Target, a histidine-containing phosphotransfer protein from Cannabaceae: MVGINRAQQHRNFVRSMNEQGILDHHFGYLETLQSDDNPLYISQLLGSFFRNAEAHIEEITRYMSEARFNFVNVHDTAHQLKGASANIGGCRVALACQELLQACYNKDKEGCFTSLERVKQEYNILHENLRRFCEFERANHAADEARRCRH

Starting design, a 66-residue minibinder: MTKDEALERMKKLAQRIAANLTKADVDEFMRIYNKWSGKPDELTEEELIILRIMYMDVLIIVNDRQ

In silico complex, binder last:
Amino acid sequence: MVGINRAQQHRNFVRSMNEQGILDHHFGYLETLQSDDNPLYISQLLGSFFRNAEAHIEEITRYMSEARFNFVNVHDTAHQLKGASANIGGCRVALACQELLQACYNKDKEGCFTSLERVKQEYNILHENLRRFCEFERANHAADEARRCRH
Amino acid sequence: MTKDEALERMKKLAQRIAANLTKADVDEFMRIYNKWSGKPDELTEEELIILRIMYMDVLIIVNDRQ
């Protein structure tokens, strides 16, 4: 019966994030990868996403600070971040990335800086909420392990 | 190997790679991925997104461990 509580917490988390517009239904597809063999797989995958997304944001920041503003590299890196965010249901981050892509297309340097700030803001919101999800999953796994590791 | 069998195998491989990276598991994952990523019309939207998620994760793990 303990597994029902984890499934309910997961559904409640996803429902709350959808209601706030932070996630969309692609996050539901991600949950289908969960199995008993690796109960922390989703949290590990999200950790990989966080490292990769932050690296992309740092790269975009560097490309935008170069003496010659490289619209192509900003565009290509932002496109990768958009795709990764969309895959996991980070629809607001993906939208902010699309605005940055449009600014690159228009060769609008000021628009690129403004859009990057929005990407960072939306990423921070997504990151904080998903970090809480990962902490709940880790705490629940530790509690389950303590019960199995009987003395 | 059927589509469902391939996807299930890829899920198992992706989870093993996340837990303990080996070249053999990555090589097998990439062989199956390359076959099915070339046929997007044979996959549902959910299957395509799941495939992209697993591929993204495997690439990040491999790149981190190089």

The site is mostly helical. The target's Tyr29, Leu30, Leu33, Tyr41 and Leu45 form a nonpolar surface, bordered by a loop around Ser35 and by polar residues such as Ser48, Arg51 and Asn52. The binder lays its third helix across this surface, and its first helix meets the target's Leu33, Ser35 and Tyr41.

All structures and outcomes here are computed: a predicted interface, not an experiment, decides each verdict. Each step mutates the binder and compares it with the parent, the best design so far.

## Step 1: A14T

A14T replaces a first-helix alanine that grazes the target's Tyr41. The calculation strongly disfavors it, and no reliable complex emerges. Threonine's branched side chain may crowd this spot, and it suits a helix less well.

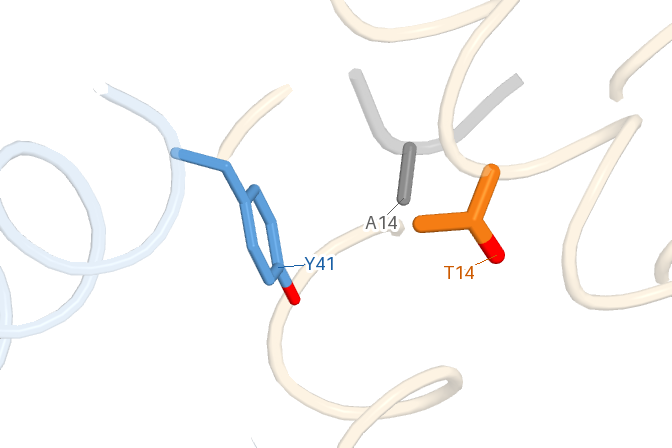
A14T beside the target's Tyr41, with the old side chain gray, the new one orange and the target blue. The close-ups each come from a single predicted structure, whose polar contacts are dashed; the text counts only contacts that most of the models share.

## Step 2: L21V and N63K

L21V alters a loop and N63K the third helix, where neither original residue makes steady target contact. The pair is expected to be a stronger binder and becomes the parent. Val21 stays off the interface, while Lys63 just reaches the target's Asn52 and His56. Lysine's length may help, but neither mutation is tested alone.

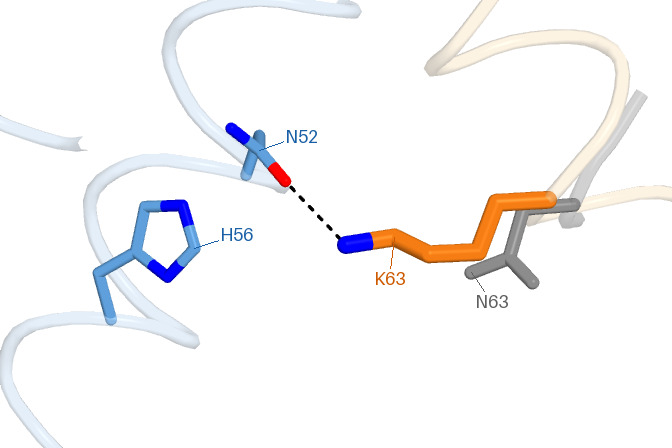
N63K with the target's Asn52 and His56.

## Step 3: E46Y and D64L

E46Y replaces a glutamate resting on the target's Tyr29, and D64L an aspartate salt-bridged to its Arg51. Predicted binding diminishes sharply, leaving no dependable pose. Leucine cannot pair with arginine's charge, a plausible cost, though the bulky tyrosine could also contribute.

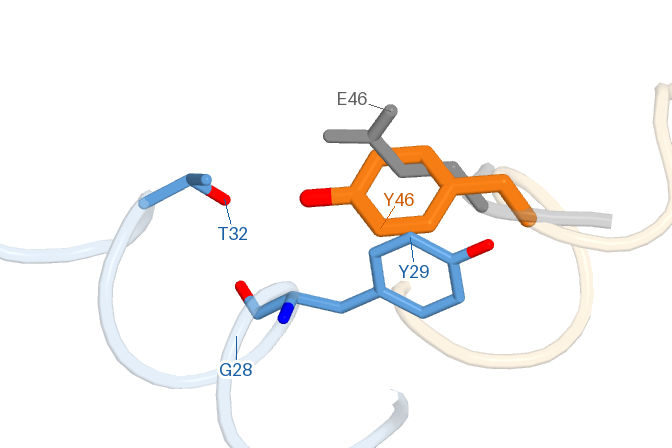
E46Y overlaid on the parent's pose, near the target's Gly28, Tyr29 and Thr32.

## Step 4: Q15N

The binder's Gln15 hydrogen-bonds to the target's Ser35 and Leu33 backbone and packs against Tyr41. Q15N shortens it by one carbon. Predicted binding is essentially unchanged, so the parent stays. Asn15 keeps those contacts and adds packing and a backbone hydrogen bond with the target's Asn38, suggesting that either amide fits this loop.

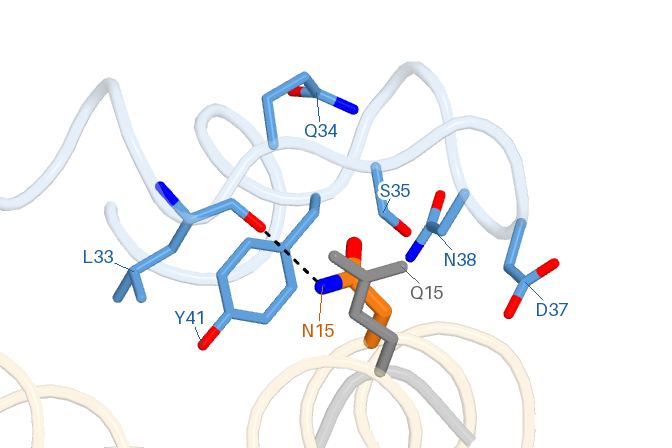
Q15N among the target's Leu33, Ser35, Asn38 and Tyr41.

## Step 5: I53S, I61V and K63R

I53S changes an isoleucine lying against the target's Leu30, Leu45 and Asn87. I61V and K63R alter light contacts, with Ser48 and with Asn52 and His56 respectively. This variant is a far poorer predicted binder and cannot be placed with confidence. A small polar serine facing leucines is the leading suspect, although the three effects cannot be separated.

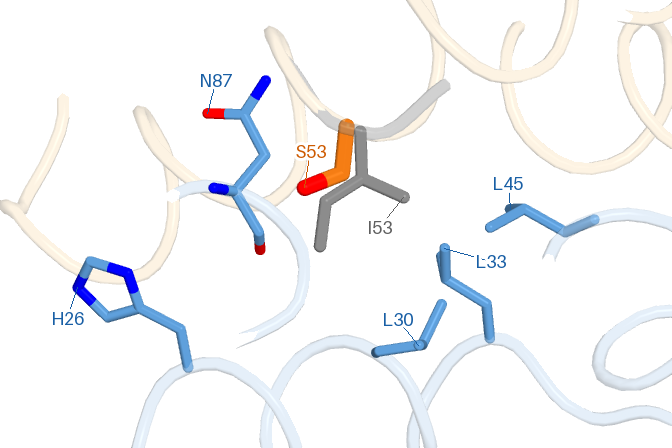
I53S overlaid on the parent's pose, with the target's Leu30, Leu33, Leu45 and Asn87.

## Step 6: A18L and M54A

A18L enlarges a residue set against the target's Tyr41, while M54A trims one that covers its Leu33. Together they are heavily disfavored by the calculation, which finds no convincing arrangement. Crowding at the first site, lost nonpolar packing at the second, or both could be responsible.

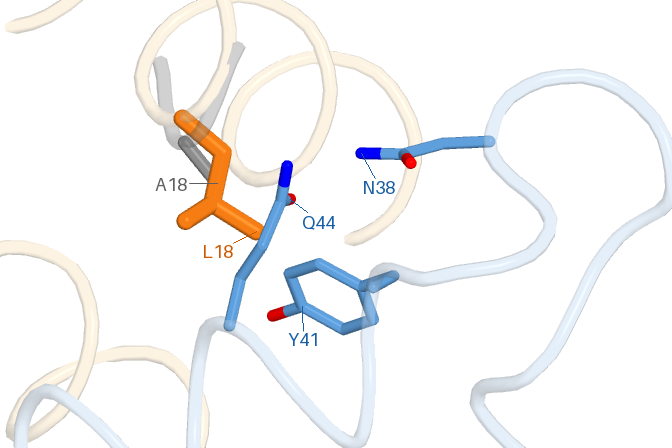
A18L overlaid on the parent's pose, near the target's Asn38, Tyr41 and Gln44.

## Step 7: A14F

A14F puts an aromatic ring in place of the alanine that brushes the target's Tyr41. The result is expected to be a much weaker binder, and its pose is uncertain. Since polar threonine and nonpolar phenylalanine both fare badly, limited room is the simplest inference.

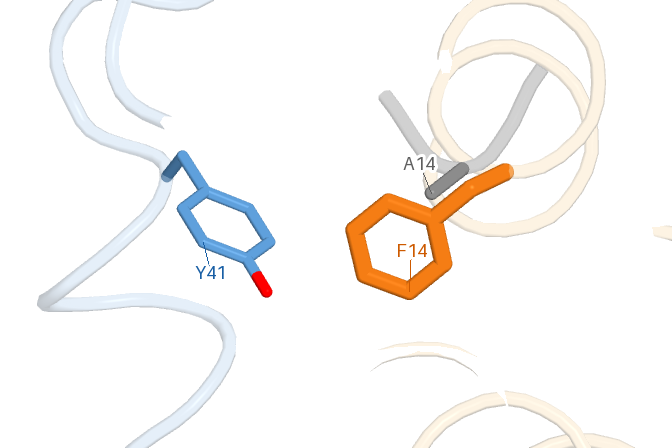
A14F beside the target's Tyr41.

## Step 8: Q15N, D41E and Y55G

Q15N again shortens the glutamine at the target's Leu33, Ser35 and Tyr41. It comes with D41E in a binder loop and Y55G in the third helix, neither at a steady contact. The combination is predicted to boost binding, and all three are carried forward.

Asn15 now nestles against the target's Gln34, Ser35, Asn38 and Tyr41, hydrogen-bonding to Leu33, Ser35 and Asn38. The binder's Ala14 packs on Tyr41 and its Met56 gains Asn87, while its Glu45 leaves Tyr29. Q15N alone made no clear difference, so the other mutations may act indirectly; they make no steady contacts that would explain the gain.

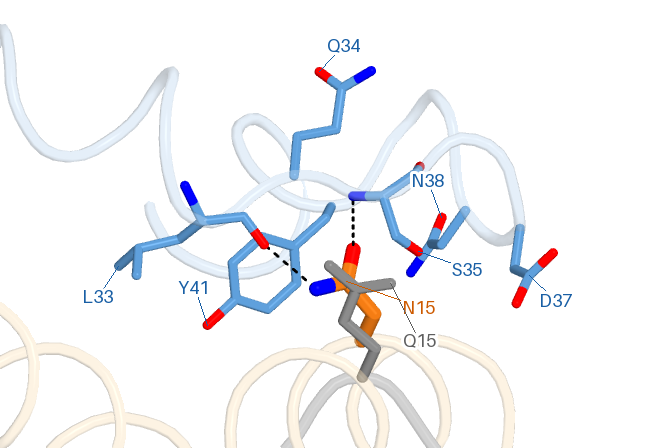
Q15N with the target's Leu33, Gln34, Ser35, Asn38 and Tyr41.

## Step 9: K11H and I61M

K11H replaces a lysine lying on the target's Leu33, and I61M an isoleucine skimming its Ser48. The calculation disfavors this pair by a wide margin and yields no trustworthy pose. Histidine may lack lysine's flexible reach, or methionine may fit poorly.

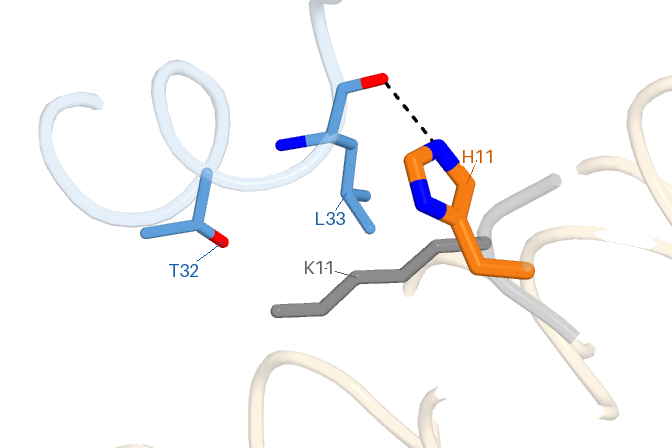
K11H near the target's Thr32 and Leu33.

## Step 10: N15H, A18Y and A19T

Three first-helix residues change. N15H replaces the asparagine bonded to the target's loop, A18Y an alanine against its Tyr41 and Gln44, and A19T one barely reaching Asn38 and Gln44. A much poorer predicted binder results.

His15 retains only the target's Leu33 backbone and Tyr41, Tyr18 only Gln44, and Thr19 no steady partner. The binder's Ala14 loses Tyr41, and its Asp57 switches its hydrogen bond from Ser48 to Tyr41. The large tyrosine may be pushing the first helix away.

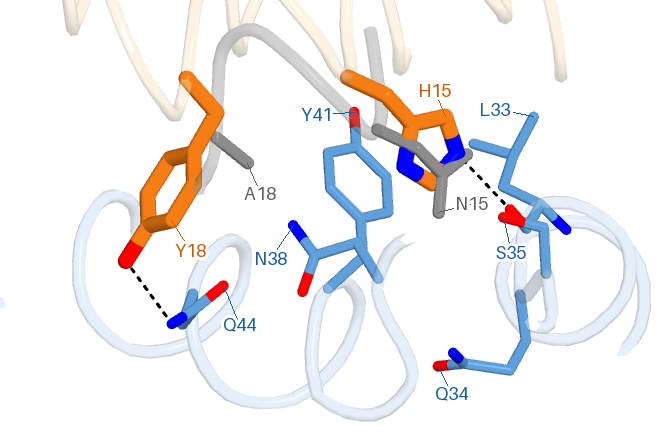
N15H and A18Y with the target's Leu33, Ser35, Asn38, Tyr41 and Gln44.

## Step 11: K12R and I49N

K12R changes a first-helix lysine with no steady partner, and I49N an isoleucine against the target's His26 and Tyr29. The calculation has no real preference, and the parent is retained. Arg12 forms a salt bridge with the target's Asp37, Asn49 keeps both neighbors, and the binder's Met56 loses Asn87. Either these edge positions are tolerant or the effects cancel.

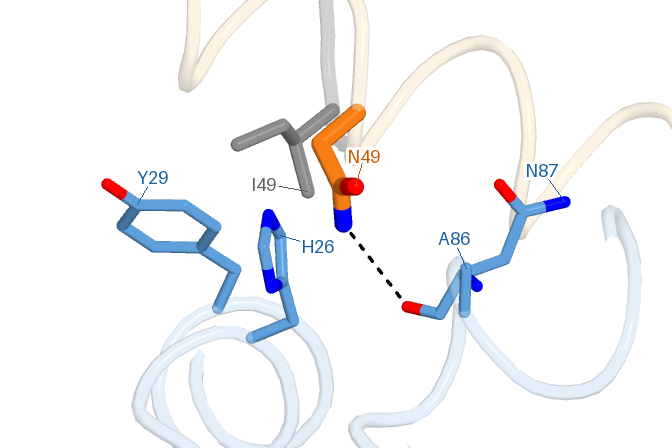
I49N near the target's His26, Tyr29 and Asn87.

## Step 12: N15H

N15H alone replaces the asparagine bonded to the target's Leu33, Ser35 and Asn38. Expected binding stays about level, and the parent stands. His15 keeps just the Leu33 backbone bond and Tyr41 packing, so the fuller network appears dispensable. This points to A18Y, A19T or the combination as the problem in step 10.

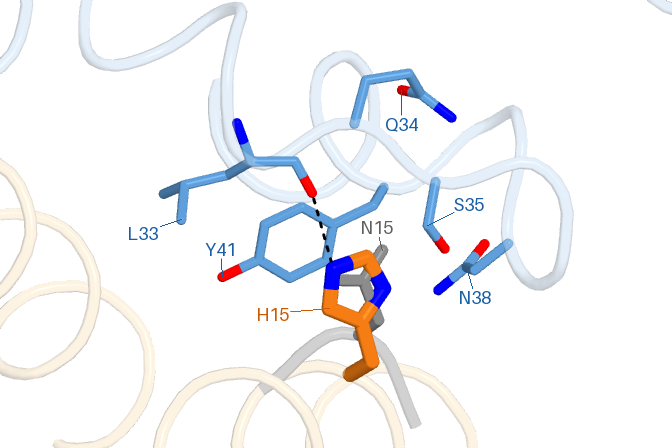
N15H among the target's Leu33, Ser35, Asn38 and Tyr41.

## Step 13: K12H

K12H revisits the lysine that lacks a steady target contact. The variant is neither a better nor a poorer predicted binder and is not kept. His12 only grazes the target's Asp37, and the binder's Asn15 loses some loop contacts. Position 12 is probably too peripheral to matter much.

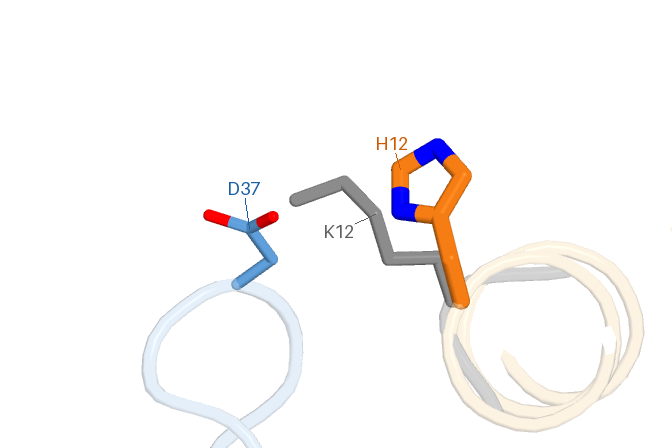
K12H beside the target's Asp37.

## Step 14: A18S

A18S adds a hydroxyl to the alanine facing the target's Tyr41 and Gln44. Predicted binding holds steady, and alanine stays. Ser18 preserves the Tyr41 packing and hydrogen-bonds to Gln44. Small size may be what counts, since leucine and tyrosine both appeared in strongly disfavored variants, albeit with other mutations.

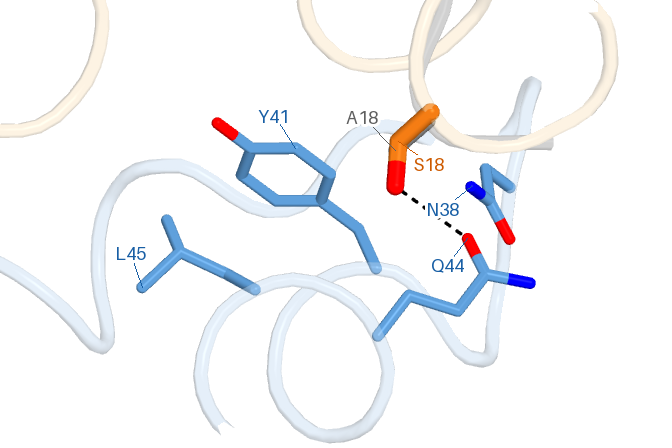
A18S with the target's Tyr41 and Gln44.

## Step 15: N15S and M56F

N15S shortens the asparagine at the target's Ser35 loop, and M56F replaces a methionine against its Ala84 and Asn87. The pair is expected to be a far weaker binder, with no credible pose. Serine may fall short of contacts that glutamine, asparagine and histidine all make, or the rigid phenylalanine may clash.

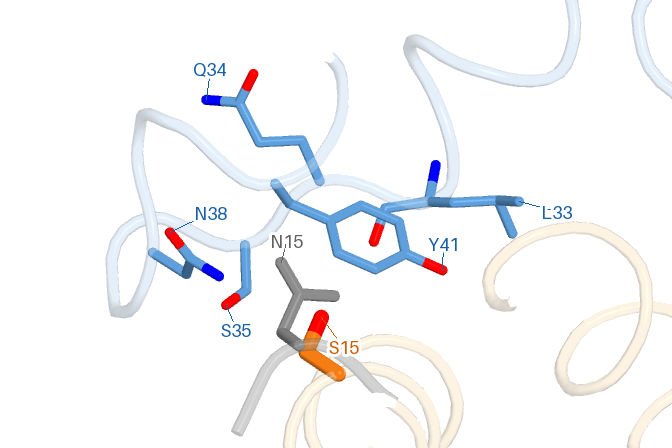
N15S overlaid on the parent's pose, with the target's Leu33, Ser35, Asn38 and Tyr41.

## Step 16: D57N

D57N removes the charge from a third-helix aspartate that packs against the target's Leu45 and hydrogen-bonds to its Ser48. This mutation is favored by the calculation and is kept. Asn57 stays on Leu45 but now bonds to the target's Tyr41 and Asn87. Nearby, the binder's Ile60 gains Leu45 and its Ile53 trades Leu30 for Tyr29. A neutral amide is probably easier to bury beside leucine, and it can donate hydrogen bonds as well as accept them.

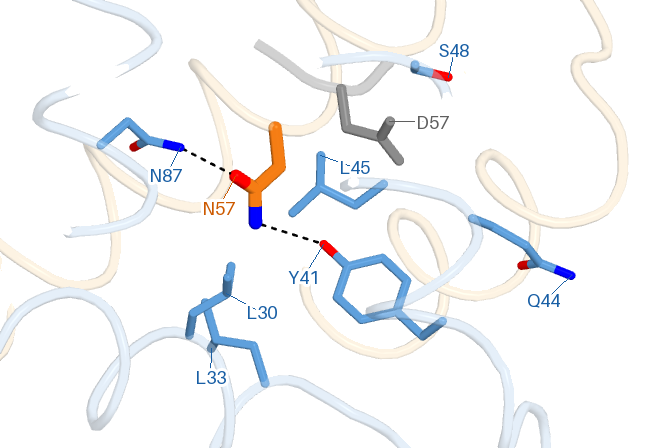
D57N with the target's Tyr41, Leu45, Ser48 and Asn87.

## What this target wants

The best design carries Q15N, L21V, D41E, Y55G, D57N and N63K. It is a far better predicted binder than the start, with a confidently modelled interface.

Final sequence: MTKDEALERMKKLANRIAANVTKADVDEFMRIYNKWSGKPEELTEEELIILRIMGMNVLIIVKDRQ

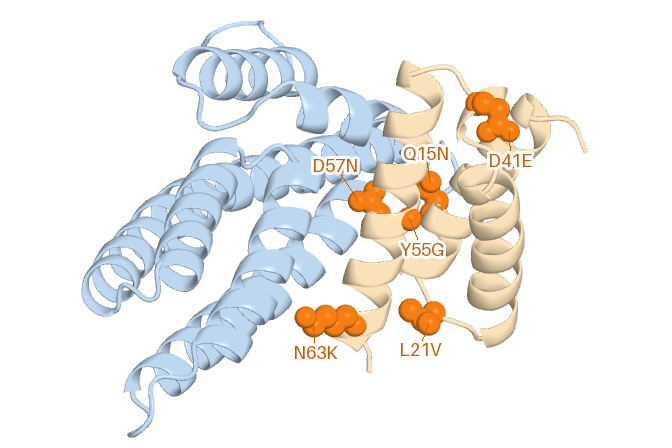
The final complex, with the target pale blue, the binder pale orange and side chains that differ from the start as orange spheres.

The predictions favor a nonpolar face on the binder's third helix: Ile50, Ile53 and Met54 cover the target's Tyr29 and Leu33, while Ile60 and Ile61 meet its Leu45. Within that face, neutral asparagine is preferred to aspartate at position 57, the only gain traced to a single mutation. At the helix end, the favored design pairs Asp64 with the target's Arg51 and extends Lys63 to its His56 and Gln80.

On the first helix, the calculation favors small residues opposite the target's Tyr41: alanine at 14, and alanine or serine at 18. Position 15 accepts asparagine, glutamine or histidine, each bonding to the target's Leu33 backbone, which lies beside the binder's Lys11. Positions 12 and 49 appear more forgiving.

The predictions argue most directly against enlarging Ala14. Bulk at 18 or 56, shrinking Ile53 or Met54, and replacing Lys11 or Asp64 also look risky, though that evidence comes only from combined mutations.